# Editing a minibinder against an NPC2-like protein

The starting design is a helical, 77-residue minibinder that lays its first helix across strands and loops of NPC intracellular cholesterol transporter 2-like, from Lineus longissimus. All structures and binding outcomes here are computed, not measured.

Target: MKALIPVLLALVAFDSGMSTPFMDCGSQAGKVESVDIATPGGRQGFLVRGEKATLTVVFTSYSQSKTAVGILKGNVSVWVLFTLSNPDACTQGVTCPMSKGTRYTFKTSVNIYQEYPPIRVEFQLQLKDDNYKDIICVRFPSEIM

Starting binder: QYNYHLILATFLVLAKKVQGDPELKKAFKKLAKKLYKKVDKKMKKDGKVTAEDVIKFFKKRNPKLAKLFKEIVKEYQ

Structure prediction before any mutation:
């Protein structure tokens, strides 16, 4: 009798309860503390078409990188790129060069175009350093409505 | 003129339409991975990808997906 215990519990451990639940996907030089995504007409994690979603990520950096570039992808059977309005975190709440142990708030936006269908999307946000390595990698669920 | 957000919108609509057909969903998932790589290459090389590029890709590999994609593209014209 083998109890293959509970890969399921790992997913619950990443739910923050006060913001969008999220999971680490390979952060190499930072730790994500919270993720928030919403449009004005929606609520946390529920994005109204025809509006601009604000994406806010709070993290602690262990990198001293001089650059920090955000990449947003969404999964709907395959990972596809979503265009951030401003992917340069150094102009969007992160002081660059970054300081080790410092907490930063990266705030950017993404258009949720009217032409998008209502659909559940798992988003992935990466913040890339000078060497194109992940400072942070975070995945979080959303629904376009 | 067809730009990236409309290609993405069309792709998302297609992803939703195939959810109710297990065989087509499986085909879409496999072909979408290949398509994404080709789209990425073409964007880096040529600076654009058109709906016709995507239609041609599907026509050679799965005519049902090509038909669905073409129908969705017409709705945005």
């Amino acid at each position: 009798m083998k109890a293959l215990i509970p890969v399921l519990l790992a997913l619950v451990a990443f739910d923050s309860g006060m913001s969008t639940p999220f999971m680490d996907c390979g952060s190499q030089a930072g730790k994500v503390e919270s993720v928030d995504i919403a449009t004005p007409g929606g609520r946390q994690g529920f994005l109204v078409r025809g509006e601009k979603a604000t994406l806010t990520v709070v993290f602690t950096s262990y990198s001293q990188s001089k650059t920090a570039v955000g990449i947003l992808k969404g999964n709907v059977s395959v990972w596809v790129l979503f265009t951030l309005s401003n992917p340069d975190a150094c102009t969007q709440g992160v002081t660059c060069p970054m300081s080790k142990g410092t907490r930063y708030t990266f705030k950017t936006s993404v258009n949720i175009y009217q032409e998008y269908p209502p659909i559940r999307v798992e988003f992935q946000l990466q913040l890339k350093d000078d060497n194109y390595k992940d400072i942070i990698c975070v995945r979080f669920p959303s629904e376009i409505m | 003129q067809y730009n990236y957000h409309l290609i993405l919108a069309t792709f998302l609509v297609l992803a939703k339409k195939v959810q109710g057909d297990p065989e087509l969903k499986k085909a879409f998932k496999k072909l979408a991975k290949k398509l994404y790589k080709k789209v990425d290459k073409k964007m880096k090389k040529d600076g654009k990808v058109t709906a016709e590029d995507v239609i041609k890709f599907f026509k050679k590999r799965n005519p049902k997906l090509a038909k669905l994609f073409k129908e969705i593209v017409k709705e945005y014209q």

Helix 1 covers two largely hydrophobic target stretches, Val76 to Phe82 and Tyr113 to Pro118. Helix 2 flanks the first, and the binder's Tyr76 reaches the second from helix 4. Below, Val76 and residues numbered 77 upward are the target's, and the rest are the binder's. Each round edits the reference, the best design so far.

## Round 1: L8K+M43L

Problem: Leu8 rests against Val80, Phe82 and Tyr116, while Met43 has no stable target contact. What do lysine and leucine change?

Solution: The calculation is indifferent, and the reference stays. Lys8 hydrogen-bonds to Leu81's backbone, but lost packing and Tyr4's lost bond to Leu81 may offset that.

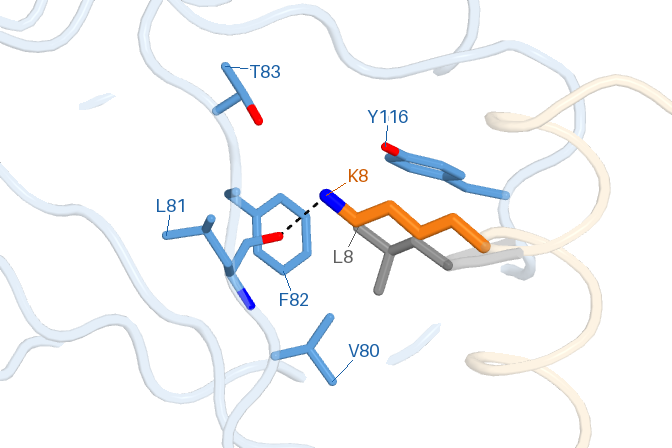
L8K, old side chain gray and new orange, with target Val80, Leu81 and Tyr116 in blue. Dashes in these pictures mark polar contacts in a single prediction; some don't hold up in repeat predictions, and the text doesn't count them.

## Round 2: L12Q+A32D

Problem: Leu12 touches Val76, Tyr116 and Pro117, and helix 2's Ala32 meets Val78. Can both turn polar?

Solution: The pair is strongly disfavored. No reliable pose emerges, perhaps because burying an amide and a charge is costly.

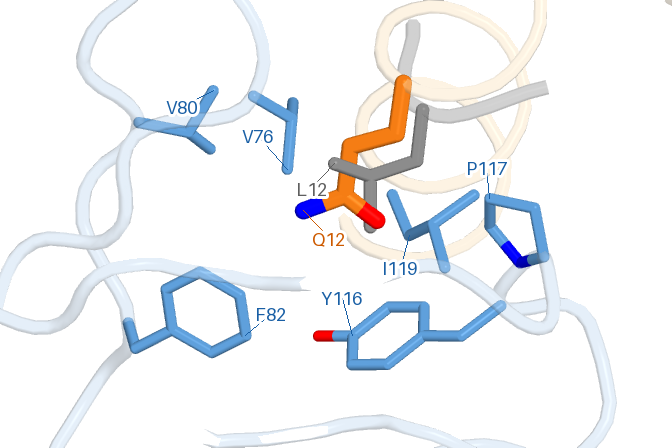
L12Q among target Val76, Tyr116 and Pro117.

## Round 3: L8K+V13S+Y36Q

Problem: Leu8 and Tyr36 both contact Val80, and Val13 contacts Pro117. How do polar replacements fare?

Solution: The calculation favors them, making this the reference. Lys8 and Gln36 bond to the backbones of Leu81 and Trp79 respectively, while Ser13 keeps Pro117. Satisfying exposed strand backbone plausibly helps, though no single edit can take credit.

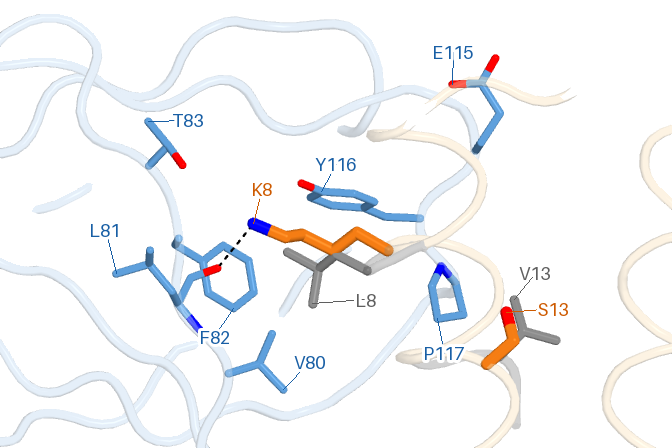
L8K+V13S beside target Val80, Leu81 and Pro117.

## Round 4: N3S+K25L

Problem: Asn3 sits in a loop off the interface, and helix 2's Lys25 leans on Ser77. Do serine and leucine matter here?

Solution: They are expected to help, and both carry forward. Leu25 still meets Ser77 and Ser3 stays unengaged, so contacts don't explain the gain.

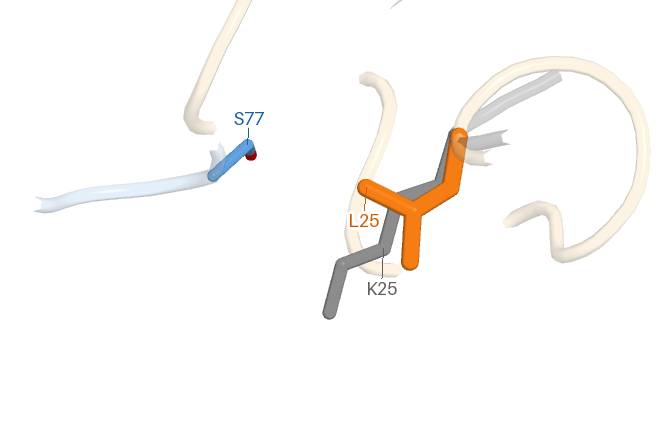
K25L next to target Ser77.

## Round 5: H5L+A15N+L25S

Problem: His5 touches Tyr113 and bonds to Glu115, Ala15 touches Val76 and bonds through its backbone to Ser77, and Leu25 meets Ser77. What if all three change?

Solution: This is expected to hurt badly. No dependable pose remains, possibly because Asn15 crowds the target loop or Leu5 forfeits a hydrogen bond.

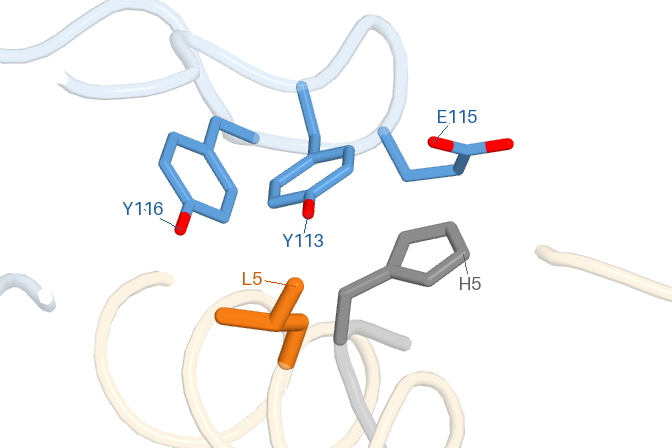
H5L, overlaid on the earlier pose, near target Tyr113 and Glu115.

## Round 6: A9S+K16R

Problem: Ala9 nestles against Glu115 and Tyr116, while Lys16 bonds to Pro118's backbone and touches Ile119. What do conservative swaps do?

Solution: The calculation heavily disfavors them. The old contacts survive and Ser9 adds a bond to Glu115's backbone, leaving the drop unexplained.

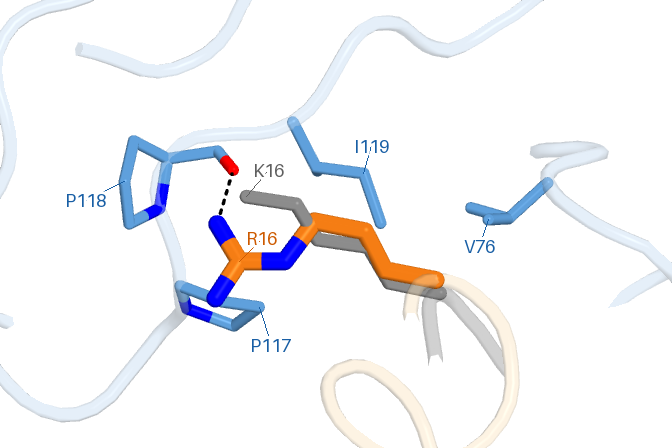
K16R beside target Pro118 and Ile119.

## Round 7: A9V+L12A+L25V

Problem: Leu12 now spans Val80, Phe82, Tyr116 and Pro117, with Ala9 against Glu115 and Tyr116, and Leu25 against Ser77. Can their bulk be redistributed?

Solution: A large loss is predicted, with no trustworthy pose. Ala12 probably leaves a hollow, and Val9 may crowd its neighbors.

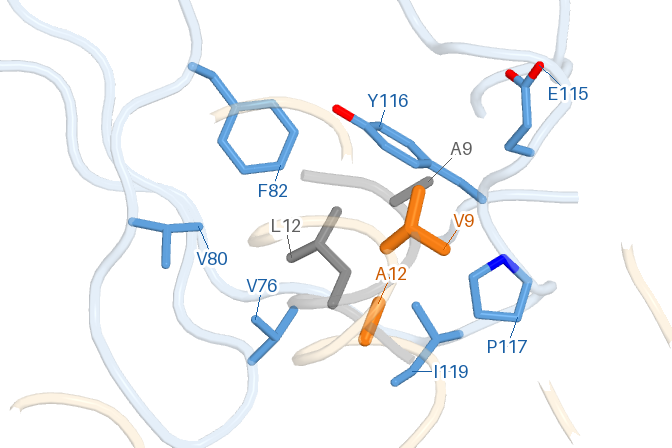
A9V+L12A facing target Phe82, Glu115 and Tyr116.

## Round 8: L6F+F69Y

Problem: Leu6 touches Glu115, whereas helix 4's Phe69 has no lasting target contact. What comes of enlarging both?

Solution: The pair is favored and joins the reference. Neither new ring steadily engages the target, so the interface offers no clear reason.

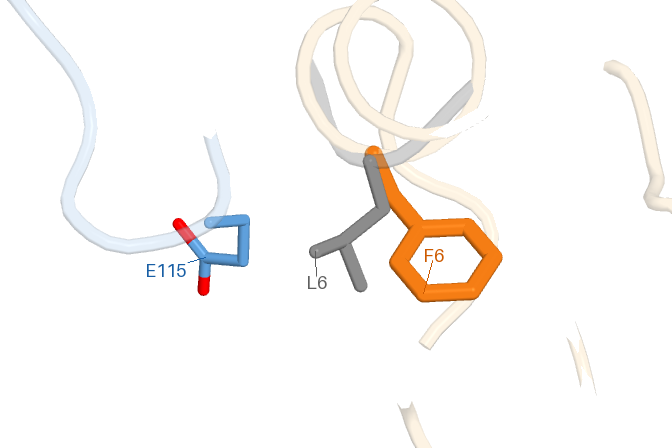
L6F near target Glu115.

## Round 9: Y4P+F6L

Problem: Tyr4 and Phe6, early in helix 1, lack stable target contacts. Does adding proline and restoring leucine register?

Solution: The outcome is level, and neither is kept. Leu6 regains Glu115, suggesting that this contact counts for little.

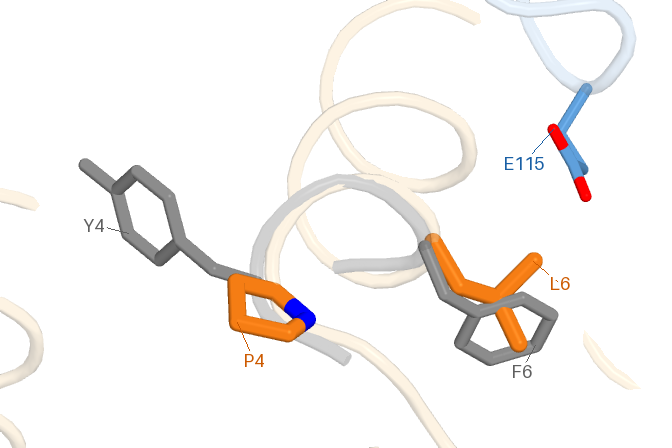
Y4P+F6L with target Glu115.

## Round 10: K8R+K29H

Problem: Lys8 lies along Val80 and Tyr116 while bonding to Leu81, and Lys29 grazes Ser77 and Val78. How do arginine and histidine compare?

Solution: They are expected to hurt. His29 gains a bond to Ser77's backbone, and Arg8 keeps its bond but loses its packing. The broader arginine may fit less snugly.

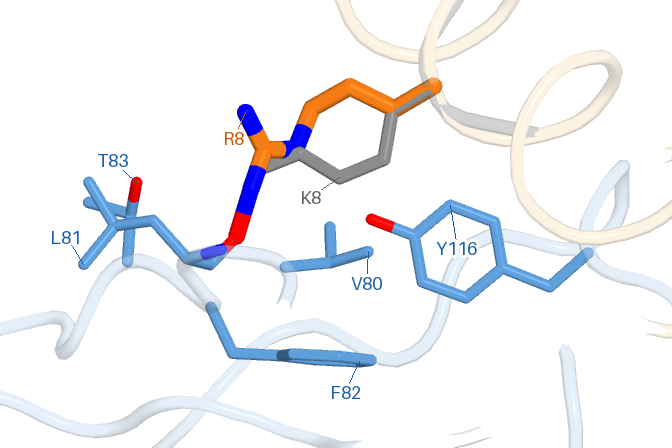
K8R beside target Val80, Leu81 and Tyr116.

## Round 11: H5W+K29H

Problem: His5 rests on Tyr113, and Lys29 skims Ser77 and Val78. What happens with tryptophan and histidine?

Solution: The variant is strongly disfavored. Trp5 reaches Tyr113 and Glu115, but the binder shifts, perhaps to accommodate the larger ring.

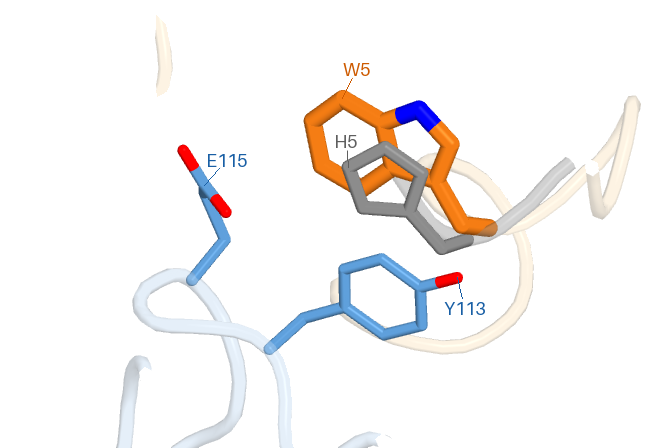
H5W against target Tyr113 and Glu115.

## Round 12: F11Q+L12M

Problem: Phe11 covers Val78 and Val80, and Leu12 bridges both target stretches. Can flexible side chains do these jobs?

Solution: The calculation disfavors the change. Met12 still bridges, but Gln11 makes no stable contact, so uncovering the valines is a likely cost.

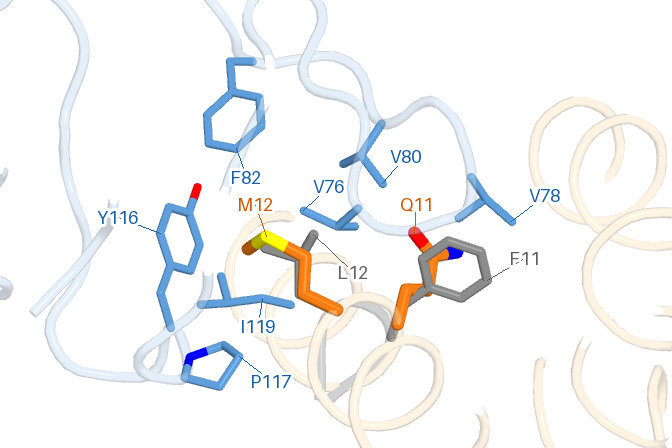
F11Q+L12M over target Val78, Val80 and Phe82.

## Round 13: Y4P+F6L+K29E

Problem: Tyr4 and Phe6 are unengaged, and Lys29 brushes Ser77 and Val78. What does a charge reversal add to round 9's edits?

Solution: The prediction hardly moves, so the reference holds. Glu29 remains peripheral, which may be why its charge matters little.

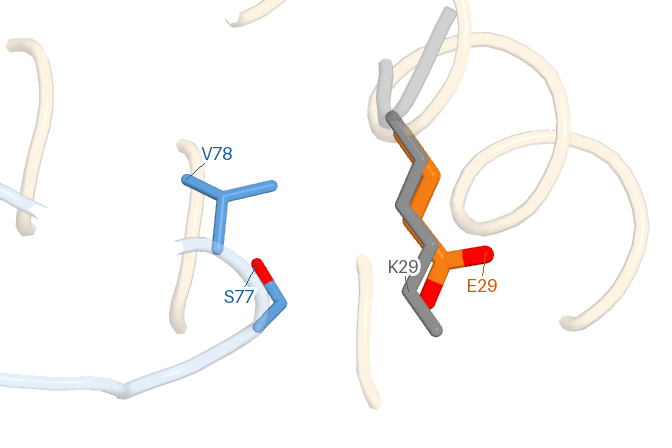
K29E near target Ser77 and Val78.

## Round 14: A9W+V18Q+L25Y

Problem: Ala9 faces Glu115 and Tyr116, while Val18 and Leu25 now just graze Ser77. How do larger residues fare?

Solution: They are expected to hurt greatly, and the binder cannot be placed reliably. Trp9 may be too big for its site.

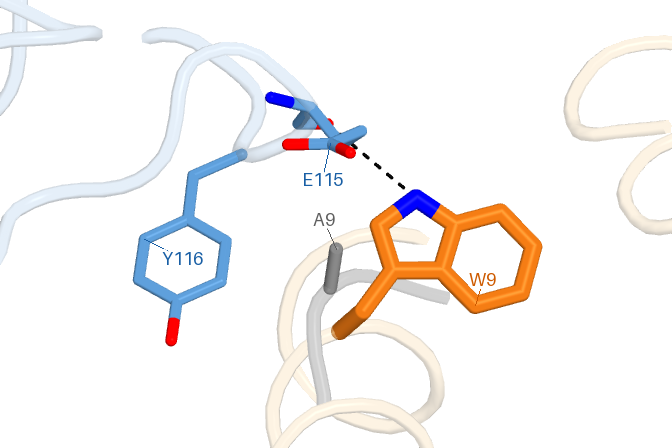
A9W facing target Glu115 and Tyr116.

## Round 15: H5V+K8V+F28Q

Problem: His5 meets Tyr113, Lys8 bonds to Leu81, and Phe28 covers Ser77 and Val78. Will two valines and a glutamine serve?

Solution: The set is disfavored. Both valines keep the packing, but Val8 loses the Leu81 bond, and Gln28 bonds to Ser77 while releasing Val78. Either loss could contribute.

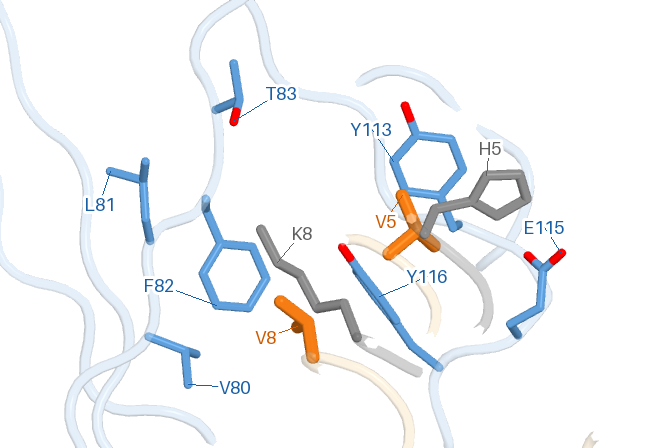
H5V+K8V near target Leu81, Tyr113 and Tyr116.

## Round 16: F11M+L25K+Y76L

Problem: Phe11 lies over Val78 and Val80, Leu25 skims Ser77, and Tyr76 bonds to Glu115's backbone. What follows from replacing both rings and restoring Lys25?

Solution: This is expected to hurt. Lys25 meets Ser77, but Met11 leaves the valines and Leu76 scarcely reaches Glu115. As in round 12, losing Phe11 is a plausible cause.

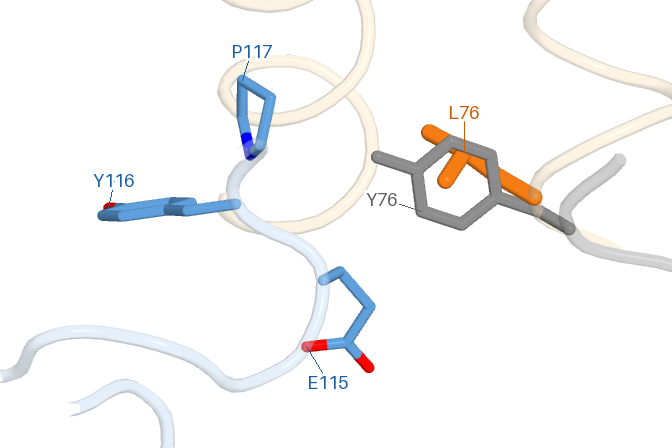
Y76L beside target Glu115.

## Round 17: L12Y+L25S+F28M

Problem: Leu12 sits among Val80, Phe82, Tyr116, Pro117 and Ile119, with Leu25 and Phe28 by Ser77. Do tyrosine, serine and methionine suit these spots?

Solution: The calculation sharply disfavors them and settles on no credible pose. Tyrosine may overfill the space that leucine occupies.

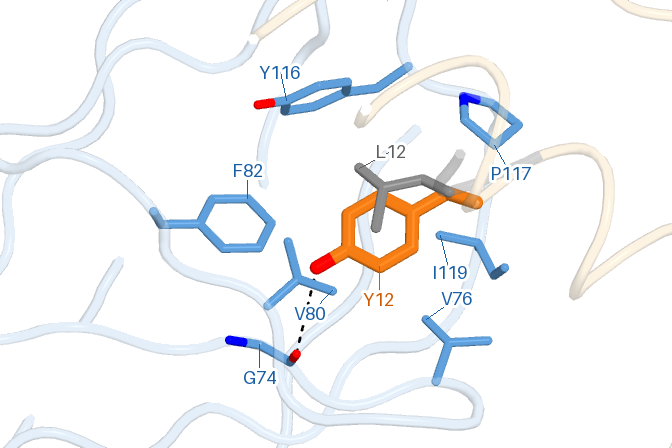
L12Y among target Val80, Phe82 and Ile119.

## Round 18: K16Q+V18A+Q19H

Problem: Lys16 holds Pro118's backbone, while Val18 and Gln19 brush Ser77. What does reworking this end of helix 1 do?

Solution: The result is roughly a tie, and the reference stays. The binder docks differently, with Gln16 bonding to Leu81 and Tyr116, and His19 to Glu115, so this says little about the original pose.

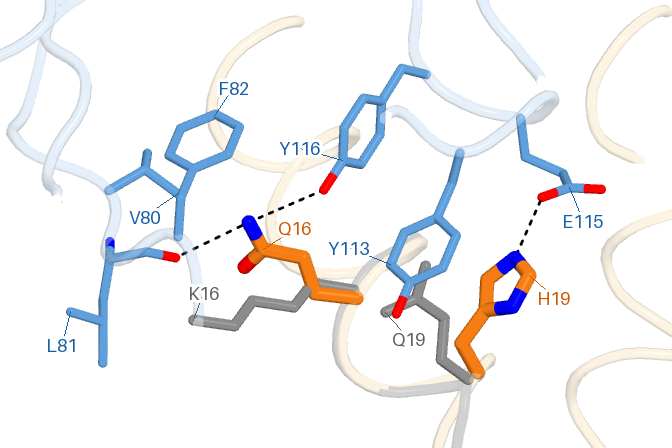
K16Q+Q19H near target Leu81, Glu115 and Tyr116, with the old binder overlaid on the new pose.

## Round 19: A32S+Y76Q

Problem: Ala32 touches Val78, and Tyr76 rests on and bonds to Glu115. Do serine and glutamine make a difference?

Solution: The calculation is neutral, and neither is adopted. Ser32 keeps Val78 while Gln76 nearly lets go of Glu115, suggesting that Tyr76's bond is dispensable.

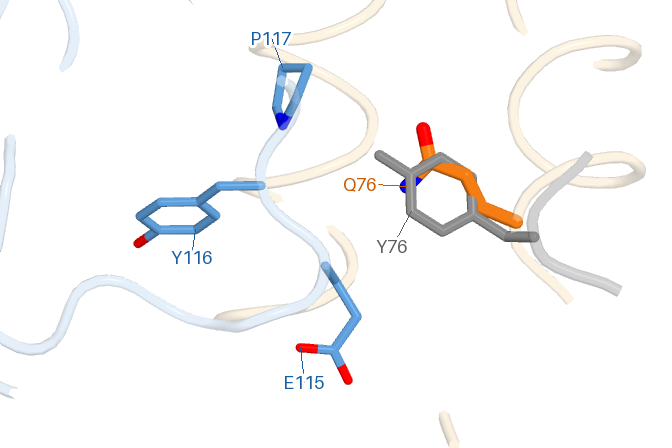
Y76Q near target Glu115, Tyr116 and Pro117.

## The final design: N3S+L6F+L8K+V13S+K25L+Y36Q+F69Y

The best design combines rounds 3, 4 and 8. It is strongly favored over the start, and its interface is predicted with confidence.

Final binder: QYSYHFIKATFLSLAKKVQGDPELLKAFKKLAKKLQKKVDKKMKKDGKVTAEDVIKFFKKRNPKLAKLYKEIVKEYQ

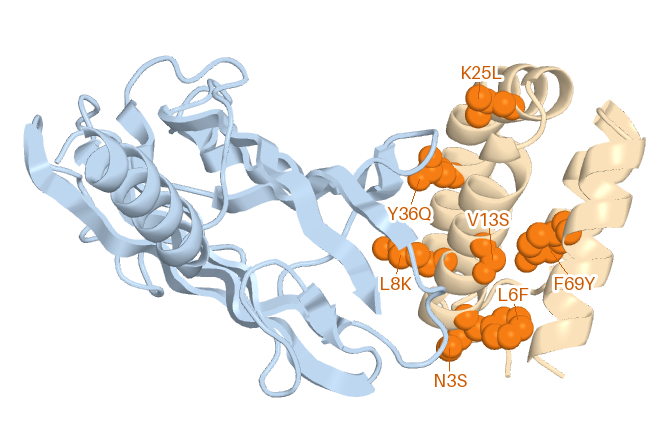
The final complex, target pale blue and binder pale orange, with changed side chains as orange spheres.

## What this target wants

The predictions favor a hydrophobic center on the binder: Leu12 bridging both target stretches, Phe11 over Val78 and Val80, and Phe28 against Ser77 and Val78. Around it, they favor polar side chains that reach target backbone, with Lys8 bonding to Leu81, Gln36 to Trp79 and Lys16 to Pro118. Small residues appear to suit positions 9, 15 and 32, and histidine suits position 5.

Since edits came in groups, each positional lesson is an inference. Designs are disfavored when they replace Leu12 or Phe11, enlarge Ala9 even to serine, or swap His5, and an added hydrogen bond does not guarantee a predicted gain. Binder positions 4, 6 and 76 look more forgiving.